Mutating a minibinder against a peptidase M24 domain-containing protein

The target is a peptidase M24 domain-containing protein from Pseudomonadota.

Target sequence: MTTSSWVQTHRRLGEGDVLIIDTGTTFDGYFCDFDRNFAFGHITDDTRKAHATVYQATDAGFSAAHPGATMADVWRAMWKVLESGGALGNSIGRMGHGLGMQLTEWPSVKEDDPTVLTPGAVITLEPGMEFAPDRQLVHEENIVITEDGAEYLTRRAPAEMPVIF

Starting binder: QRRLVPVDHTLIIQSVDGSITSRSTIDVEVPADDPEVVVKIKVPVDDGDDDSTVEVELLVTLIRPR

Co-folded model of the target and the binder:
Amino acid sequence: MTTSSWVQTHRRLGEGDVLIIDTGTTFDGYFCDFDRNFAFGHITDDTRKAHATVYQATDAGFSAAHPGATMADVWRAMWKVLESGGALGNSIGRMGHGLGMQLTEWPSVKEDDPTVLTPGAVITLEPGMEFAPDRQLVHEENIVITEDGAEYLTRRAPAEMPVIF
Amino acid sequence: QRRLVPVDHTLIIQSVDGSITSRSTIDVEVPADDPEVVVKIKVPVDDGDDDSTVEVELLVTLIRPR
């Protein structure tokens, strides 16, 4: 099933541009919230590394997400990967949130949120990093907490960032 | 079974350097029995042609709560 939409921007894409495309919904009990990254023409080494870093941070958050863990525990697991990948400072805000009835719900994946995860909780993992001055990337997936850990609710994005044209 | 459910999606596009931004709502039709949809997004490109676009494919999965 395929649908098409035009997008208005204040400037046109060119060689070397990188987009973060964020889409989400809540409708009649259905939901989703995704960030995906796309390069155009080519991808620079620093952008490739940043994408790989936010992608790996997502997996780190996923591995830390289990019954009894806190939202802060998930944040720390992701931040450790981002920091090792060269994230600038600790100015990044939340890196996820609850999801289901609204696109953004309490609780939040952030350094000081003590909320304990329980089976059935649905959250996003959206680690983001400033990887150079005024340049940021984010990746986002949706997970559910299970009795033993977590599951991705949707097909995991491929690890390689797509290059268009 | 081919019943389609129209679902409004928020669409936010940002470049990594902040020089491209867009916010819109798109209407996505989702089969009631298959929640996976490919969304094709046409974005303006500067290739010397006034009306050129490039197409980006995004796989969207609608999750039904339990």

All structures and changes in binding described here are computed predictions, not measurements.

Mutant 1. Leu4Phe + Lys40Arg leaves predicted affinity about level with the starting binder, which remains the running best. Both replacements keep their chemical character and their partners. In the first strand, Phe4 rests against target Met1. In the third, Arg40 still touches target Thr2 and Ser4 and pairs its backbone with Thr3 and Ser5.

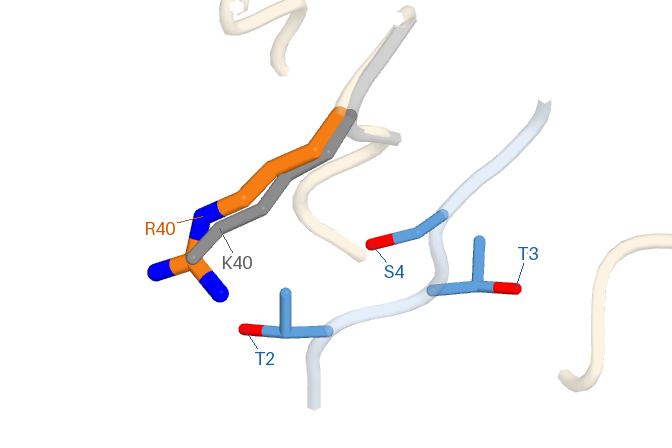
Lys40Arg beside target Thr2, Thr3 and Ser4, with the old side chain gray, the new one orange and the target blue. The close-ups each come from a single predicted structure, whose polar contacts are dashed; the text counts only contacts that most of the models share.

Mutant 2. His9Leu + Ser22Lys is predicted to strengthen binding and becomes the running best. Position 9, in the first strand, moves from target Thr25 to Thr23, whose methyl group may suit leucine. In the second strand, Lys22 trades serine's hydrogen bond to the target Gln8 backbone for contact with Thr9. The first strand also changes its backbone partners, so neither mutation can take sole credit.

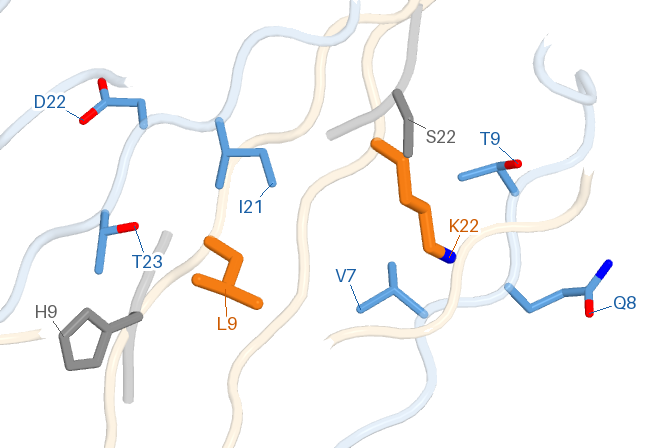
His9Leu and Ser22Lys near target Gln8, Thr9 and Thr23, with the old binder overlaid on the new pose.

Mutant 3. With Val7Asn + Thr10Gly, predicted affinity falls. Asn7 adds a hydrogen bond to target Thr25 and reaches Phe27, but the backbone at position 10 slips from target Asp22 to Thr23 and Gly24. Both mutations remove beta-branched side chains, which favor strands, so the first strand may be less firmly set.

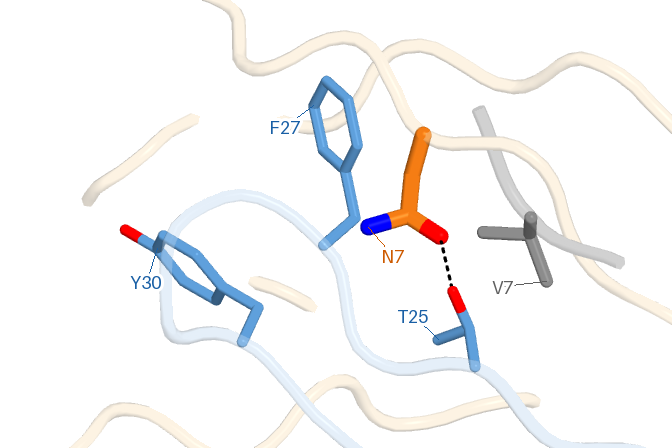
Val7Asn near target Thr25, Phe27 and Tyr30, with the old binder overlaid on the new pose.

Mutant 4. Val7Leu + Leu11Phe is predicted to weaken binding. Leu7 keeps valine's contact with target Thr25. Next along that strand's contacts, Leu11 lies against target Val7, Leu19 and Ile21, whereas Phe11 retains only Ile21. A rigid ring may fit this aliphatic patch less well.

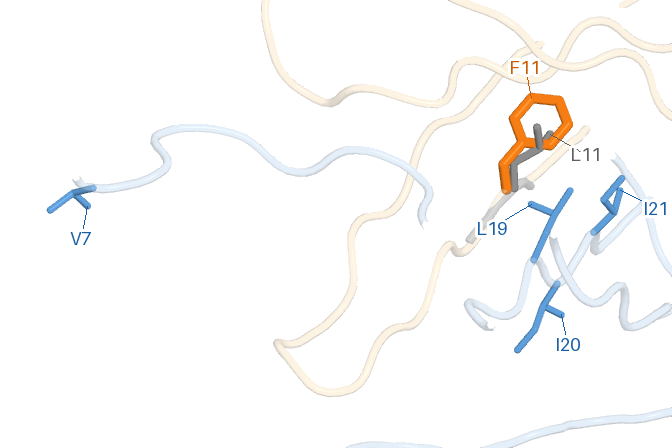
Leu11Phe among target Val7, Leu19, Ile20 and Ile21.

Mutant 5. Predicted affinity falls sharply for Glu29Thr + Asp51Asn + Val54Thr + Leu58Lys, and the binder can no longer be placed reliably. In the running best, fourth-strand Val54 meets target Phe40, Ile164 and Phe165, while Leu58 meets Ile21, Arg36 and Phe38. Adding polarity to these greasy sites, especially a positive charge beside arginine, is a plausible cause.

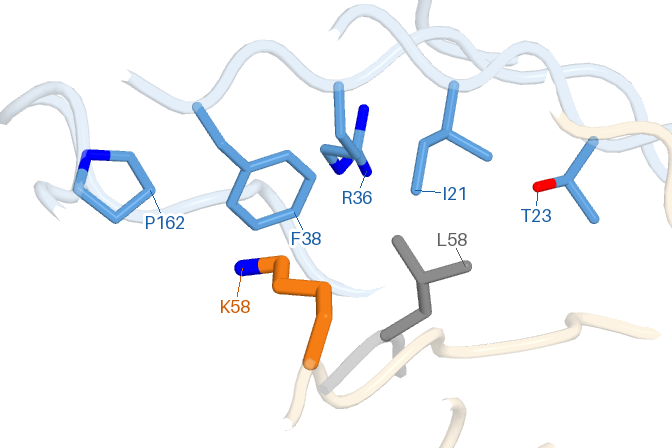
Leu58Lys near target Ile21, Arg36 and Phe38, with the mutant overlaid on the earlier pose.

Mutant 6. Pro6Thr + Asp8Thr + Ile13Tyr + Val39Gln lowers predicted affinity. Thr6 loses proline's contact with target Phe27. Tyr13 keeps target Leu13 and gains Leu19, but leaves Thr9, Arg11 and Asp17. Thr8 preserves its backbone pairing, and position 39 has little contact to lose, which makes positions 6 and 13 the likelier causes.

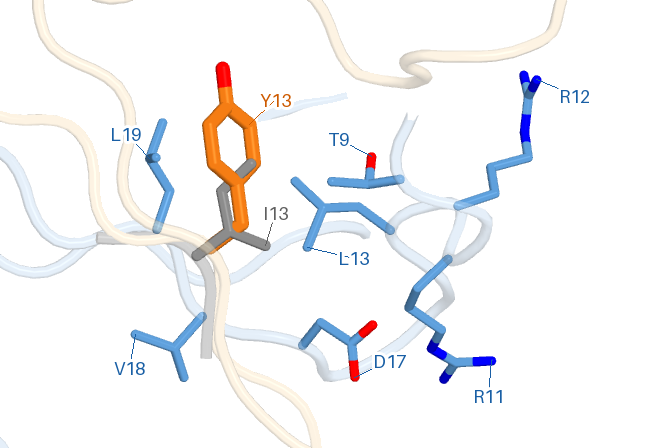
Ile13Tyr near target Thr9, Arg11, Leu13, Asp17 and Leu19.

Mutant 7. Val5Leu + Val28Leu + Glu36Pro + Val38Tyr is predicted to weaken binding greatly. Leu5 adds contact with target Tyr30, but the pose moves. Pro36 cannot keep glutamate's salt bridge to target Arg155, and Tyr38 loses the backbone pairing with Met1 and Thr3. Proline lacks an amide hydrogen and may disturb the third strand.

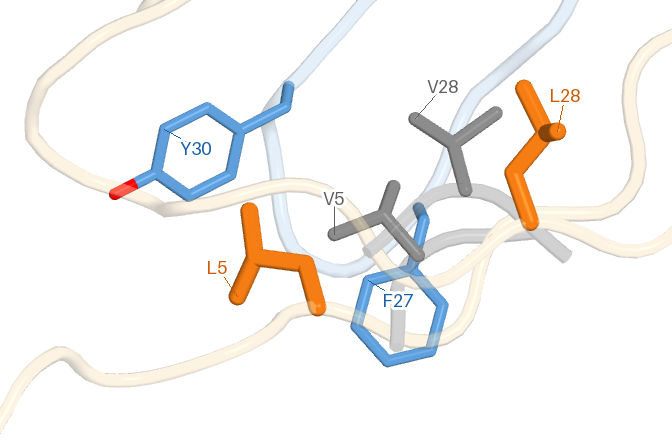
Val5Leu and Val28Leu with target Phe27 and Tyr30, the old binder overlaid on the new pose.

Mutant 8. For Arg2Leu + Pro44Tyr + Val45Glu + Val54Tyr, predicted affinity hardly moves, and the running best stands. Leu2 lets go of target Met1. Tyr44 shifts its backbone pairing from target Leu13 to Val7 and Thr9, and Glu45 forms a salt bridge with Arg12. Tyr54 keeps valine's hydrophobic partners and hydrogen-bonds to the target Leu13 backbone. Gains and losses may cancel.

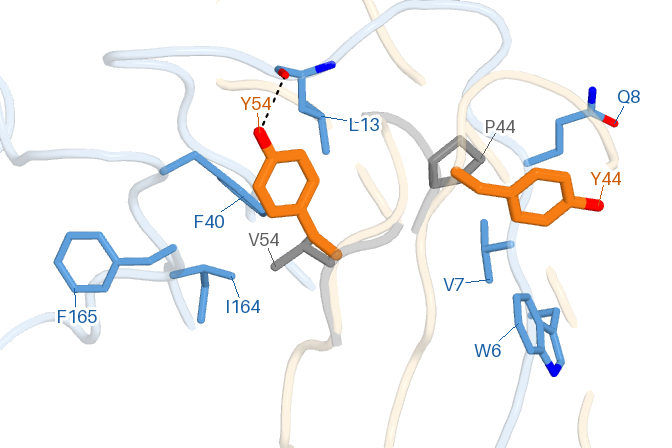
Pro44Tyr and Val54Tyr with target Trp6, Val7, Leu13, Phe40 and Phe165.

Mutant 9. Val7Glu + Asp51Asn + Ile63Val + Arg64Asp brings a large fall in predicted affinity. Glu7 leaves target Thr25 and places a charge against Phe27. The shorter Val63, ending the fourth strand, loses target Thr154. Asn51 and Asp64 keep their partners, and these modest contact changes do not fully explain the drop.

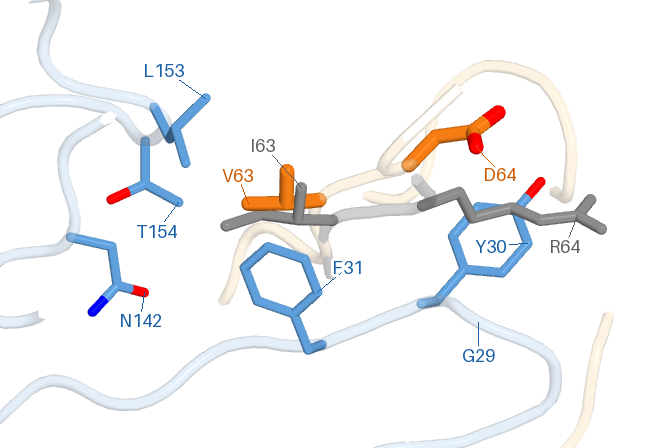
Ile63Val and Arg64Asp near target Tyr30, Phe31, Leu153 and Thr154.

Mutant 10. Val28Gln + Glu36Arg leaves predicted binding essentially unchanged and is not kept. Where valine only grazes target Thr3, Gln28 hydrogen-bonds to it. Arg36 gives up the salt bridge to target Arg155. Either that bridge matters little or the new contacts compensate.

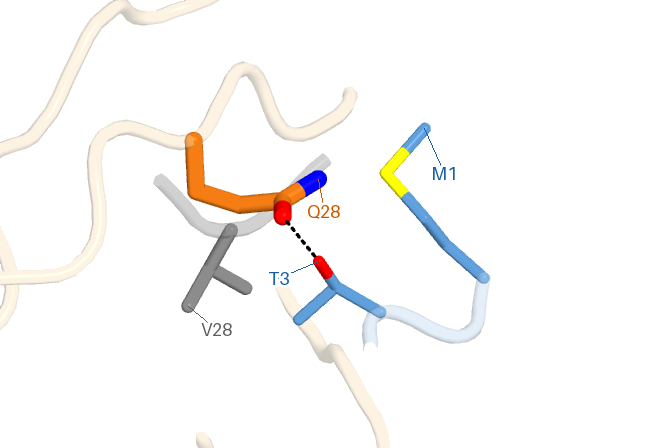
Val28Gln beside target Met1 and Thr3.

Mutant 11. Gln14Tyr + Pro31Arg makes no clear difference to predicted affinity and is also set aside. Tyr14 loses glutamine's hydrogen bonds to target Arg135 and Gln136, and pairs its backbone with Ile20 instead of Val18. Arg31 loses target Met1. The ring's new packing against Ile20 may offset these losses.

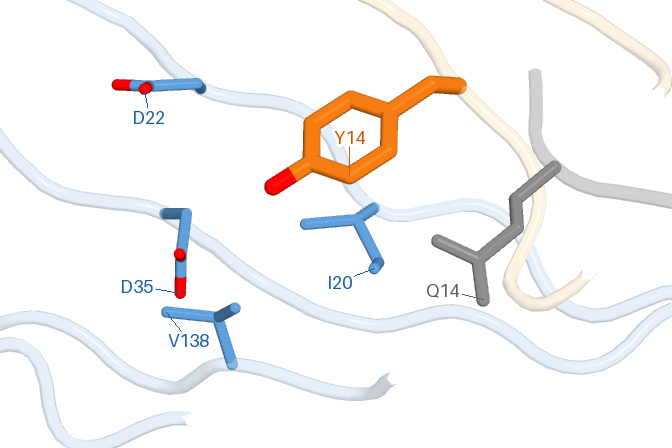
Gln14Tyr near target Ile20, Asp22 and Val138, with the old binder overlaid on the new pose.

Mutant 12. Predicted affinity rises with Asp8Thr + Lys22Ser + Lys42Glu + Leu59Met, making this the running best. Thr8 keeps its backbone pairing with target Gly24, and Glu42 its pairing with Ser5 and Val7 and contact with Trp6. The restored Ser22 now hydrogen-bonds to the target Arg11 backbone, while Met59 leaves Arg155. Binder Leu9 also reaches target Ile21. Threonine's strand preference may help, but no mutation is isolated.

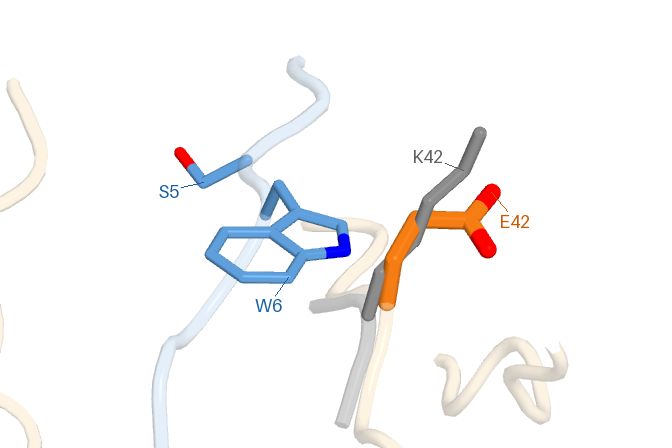
Lys42Glu beside target Ser5 and Trp6.

Mutant 13. Thr8Val + Glu36Arg + Glu42Lys + Leu62Arg is predicted to weaken binding severely. The pose shifts, and Val8 bonds through its backbone to target Thr25 instead of Gly24. Arg36 again loses target Arg155, Lys42 keeps its contacts, and Arg62 lies against Phe27 and Tyr30. Glu36Arg is tolerated in mutant 10, so the other mutations or the accumulated positive charge may be responsible.

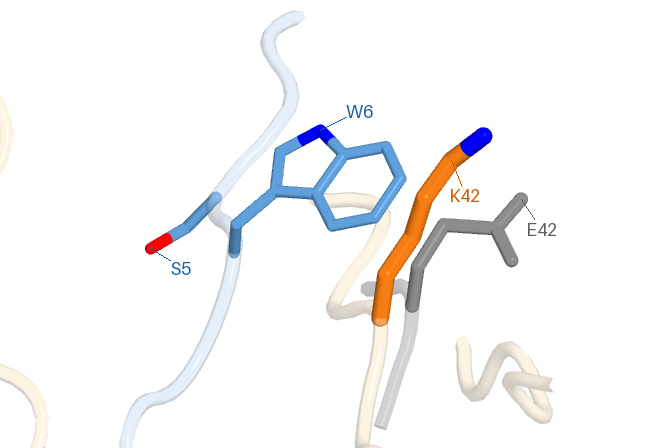
Glu42Lys beside target Ser5 and Trp6.

Mutant 14. With Pro6Thr + Ile13Phe + Ser19Pro + Ser24Glu, predicted affinity falls steeply. Thr6 again loses target Phe27, and Phe13, like tyrosine earlier, leaves Thr9 and Asp17. Glu24 also loses target Thr9. The loop carrying Pro19 loses Val16's hydrogen bonds to target Asp17 and Arg135, perhaps because proline restricts its shape.

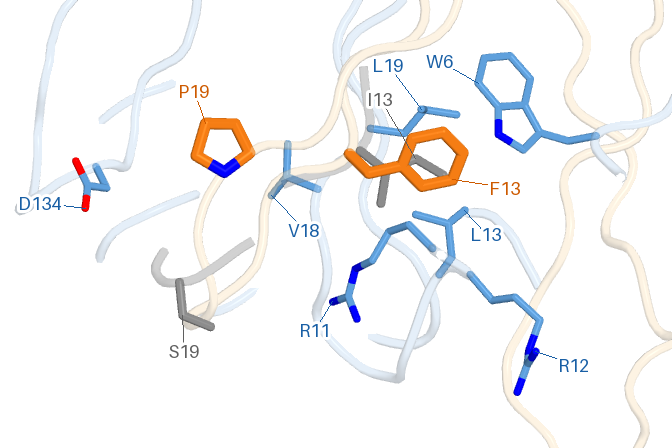
Ile13Phe and Ser19Pro with target Arg11, Leu13, Leu19 and Asp134.

Mutant 15. Glu29Leu + Thr53Leu is predicted to weaken binding substantially. Position 29 only brushes the target before and after, and fourth-strand Leu53 touches target Trp6 just as threonine does. Binder Arg3 and Pro6 lose contacts elsewhere, but the mutated sites offer no clear explanation.

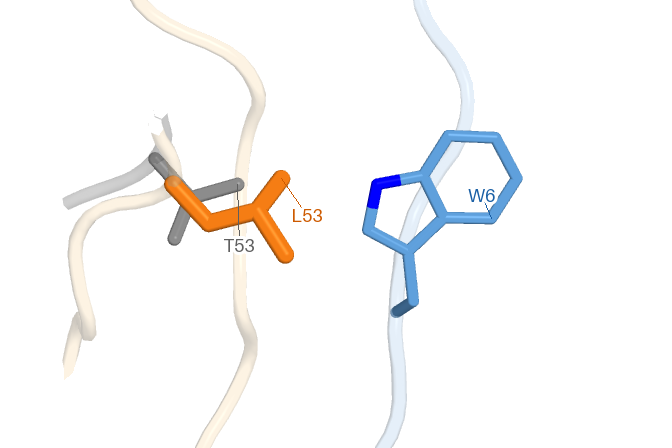
Thr53Leu beside target Trp6.

Mutant 16. Predicted affinity drops with Gln14Lys + Val54Trp. Lys14 loses the hydrogen bond to target Gln136 and moves its backbone pairing from Val18 to Ile20, without the packing tyrosine provides. Trp54 keeps valine's partners and adds target Gly41. Tyrosine is tolerated at 54, so a ring alone is unlikely to be the problem, though tryptophan may be too large.

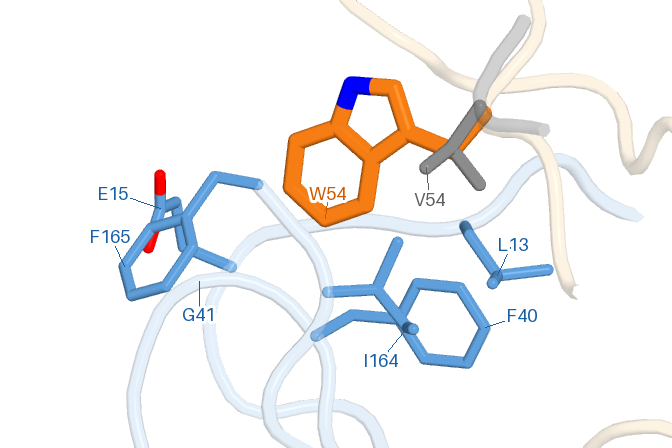
Val54Trp among target Phe40, Gly41, Ile164 and Phe165.

Mutant 17. Thr61Leu + Leu62Asn is predicted to weaken binding. In the fourth strand, Leu61 keeps target Thr154 and adds backbone pairing with Cys32, while Asn62 settles against Phe31. Binder Val5 and Ala32 both lose target Tyr30, so rearrangement around these aromatic residues may outweigh the added pairing.

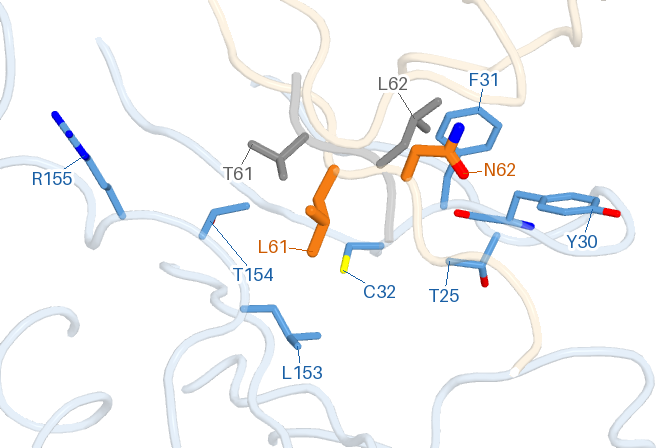
Thr61Leu and Leu62Asn near target Tyr30, Phe31, Cys32 and Thr154.

Mutant 18. Thr8Val + Lys40Leu + Glu57Trp + Pro65Ser reduces predicted affinity. The pose moves, with Val8 again switching from target Gly24 to Thr25. Leu40 loses the backbone pairing with target Thr3 and Ser5, and Trp57 only skims Phe38, as glutamate does. Ser65 gains hydrogen bonds to target Gly29, apparently too little to offset the disturbed strands.

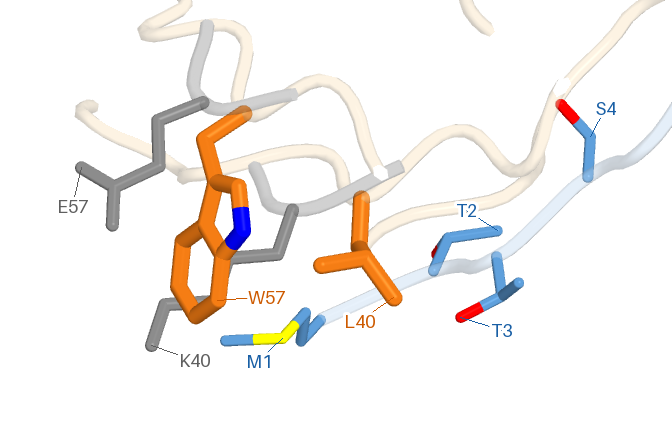
Lys40Leu and Glu57Trp with target Met1, Thr2, Thr3 and Ser4.

The best design overall is mutant 12, predicted to bind far more strongly than the starting binder. It carries Asp8Thr + His9Leu + Lys42Glu + Leu59Met, with position 22 back to serine.

Final binder: QRRLVPVTLTLIIQSVDGSITSRSTIDVEVPADDPEVVVKIEVPVDDGDDDSTVEVELMVTLIRPR

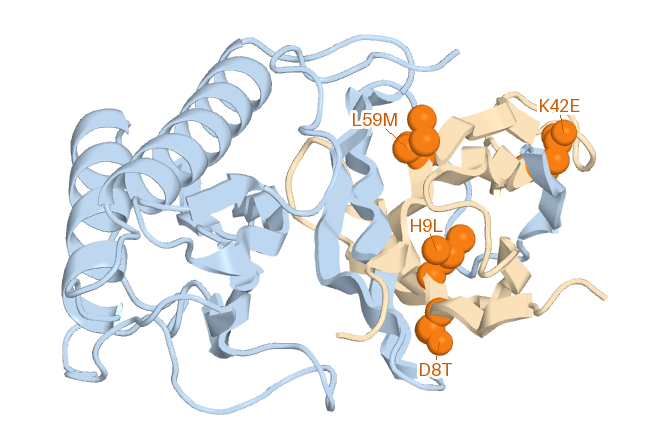
The final complex, with the target pale blue, the binder pale orange and side chains that differ from the start as orange spheres.

The predictions favor a binder that pairs strands with this target. Binder positions 8, 10, 12 and 14 run along target Gly24, Asp22, Ile20 and Val18. Positions 38, 40 and 42 pair with the target's N-terminal stretch, and 63 with Phe31.

Aliphatic side chains supply much of the packing: binder Leu9 on target Ile21 and Thr23, Leu11 on Val7 and Leu19, Ile13 on Leu13, Val54 on Phe40 and Phe165, and Ile63 on Leu153 and Thr154. The favored design also keeps Pro6, Val7, Thr8 and Leu58, a small polar residue at 22 and a long basic one at 40.

Because every mutant combines changes, the cautions are inferences. The predictions argue against rings at 11 and 13, charge at 7 or 58, threonine or tryptophan at 54, and new prolines at 19 or 36. Extra hydrogen bonds often bring no predicted gain when the surrounding strands shift.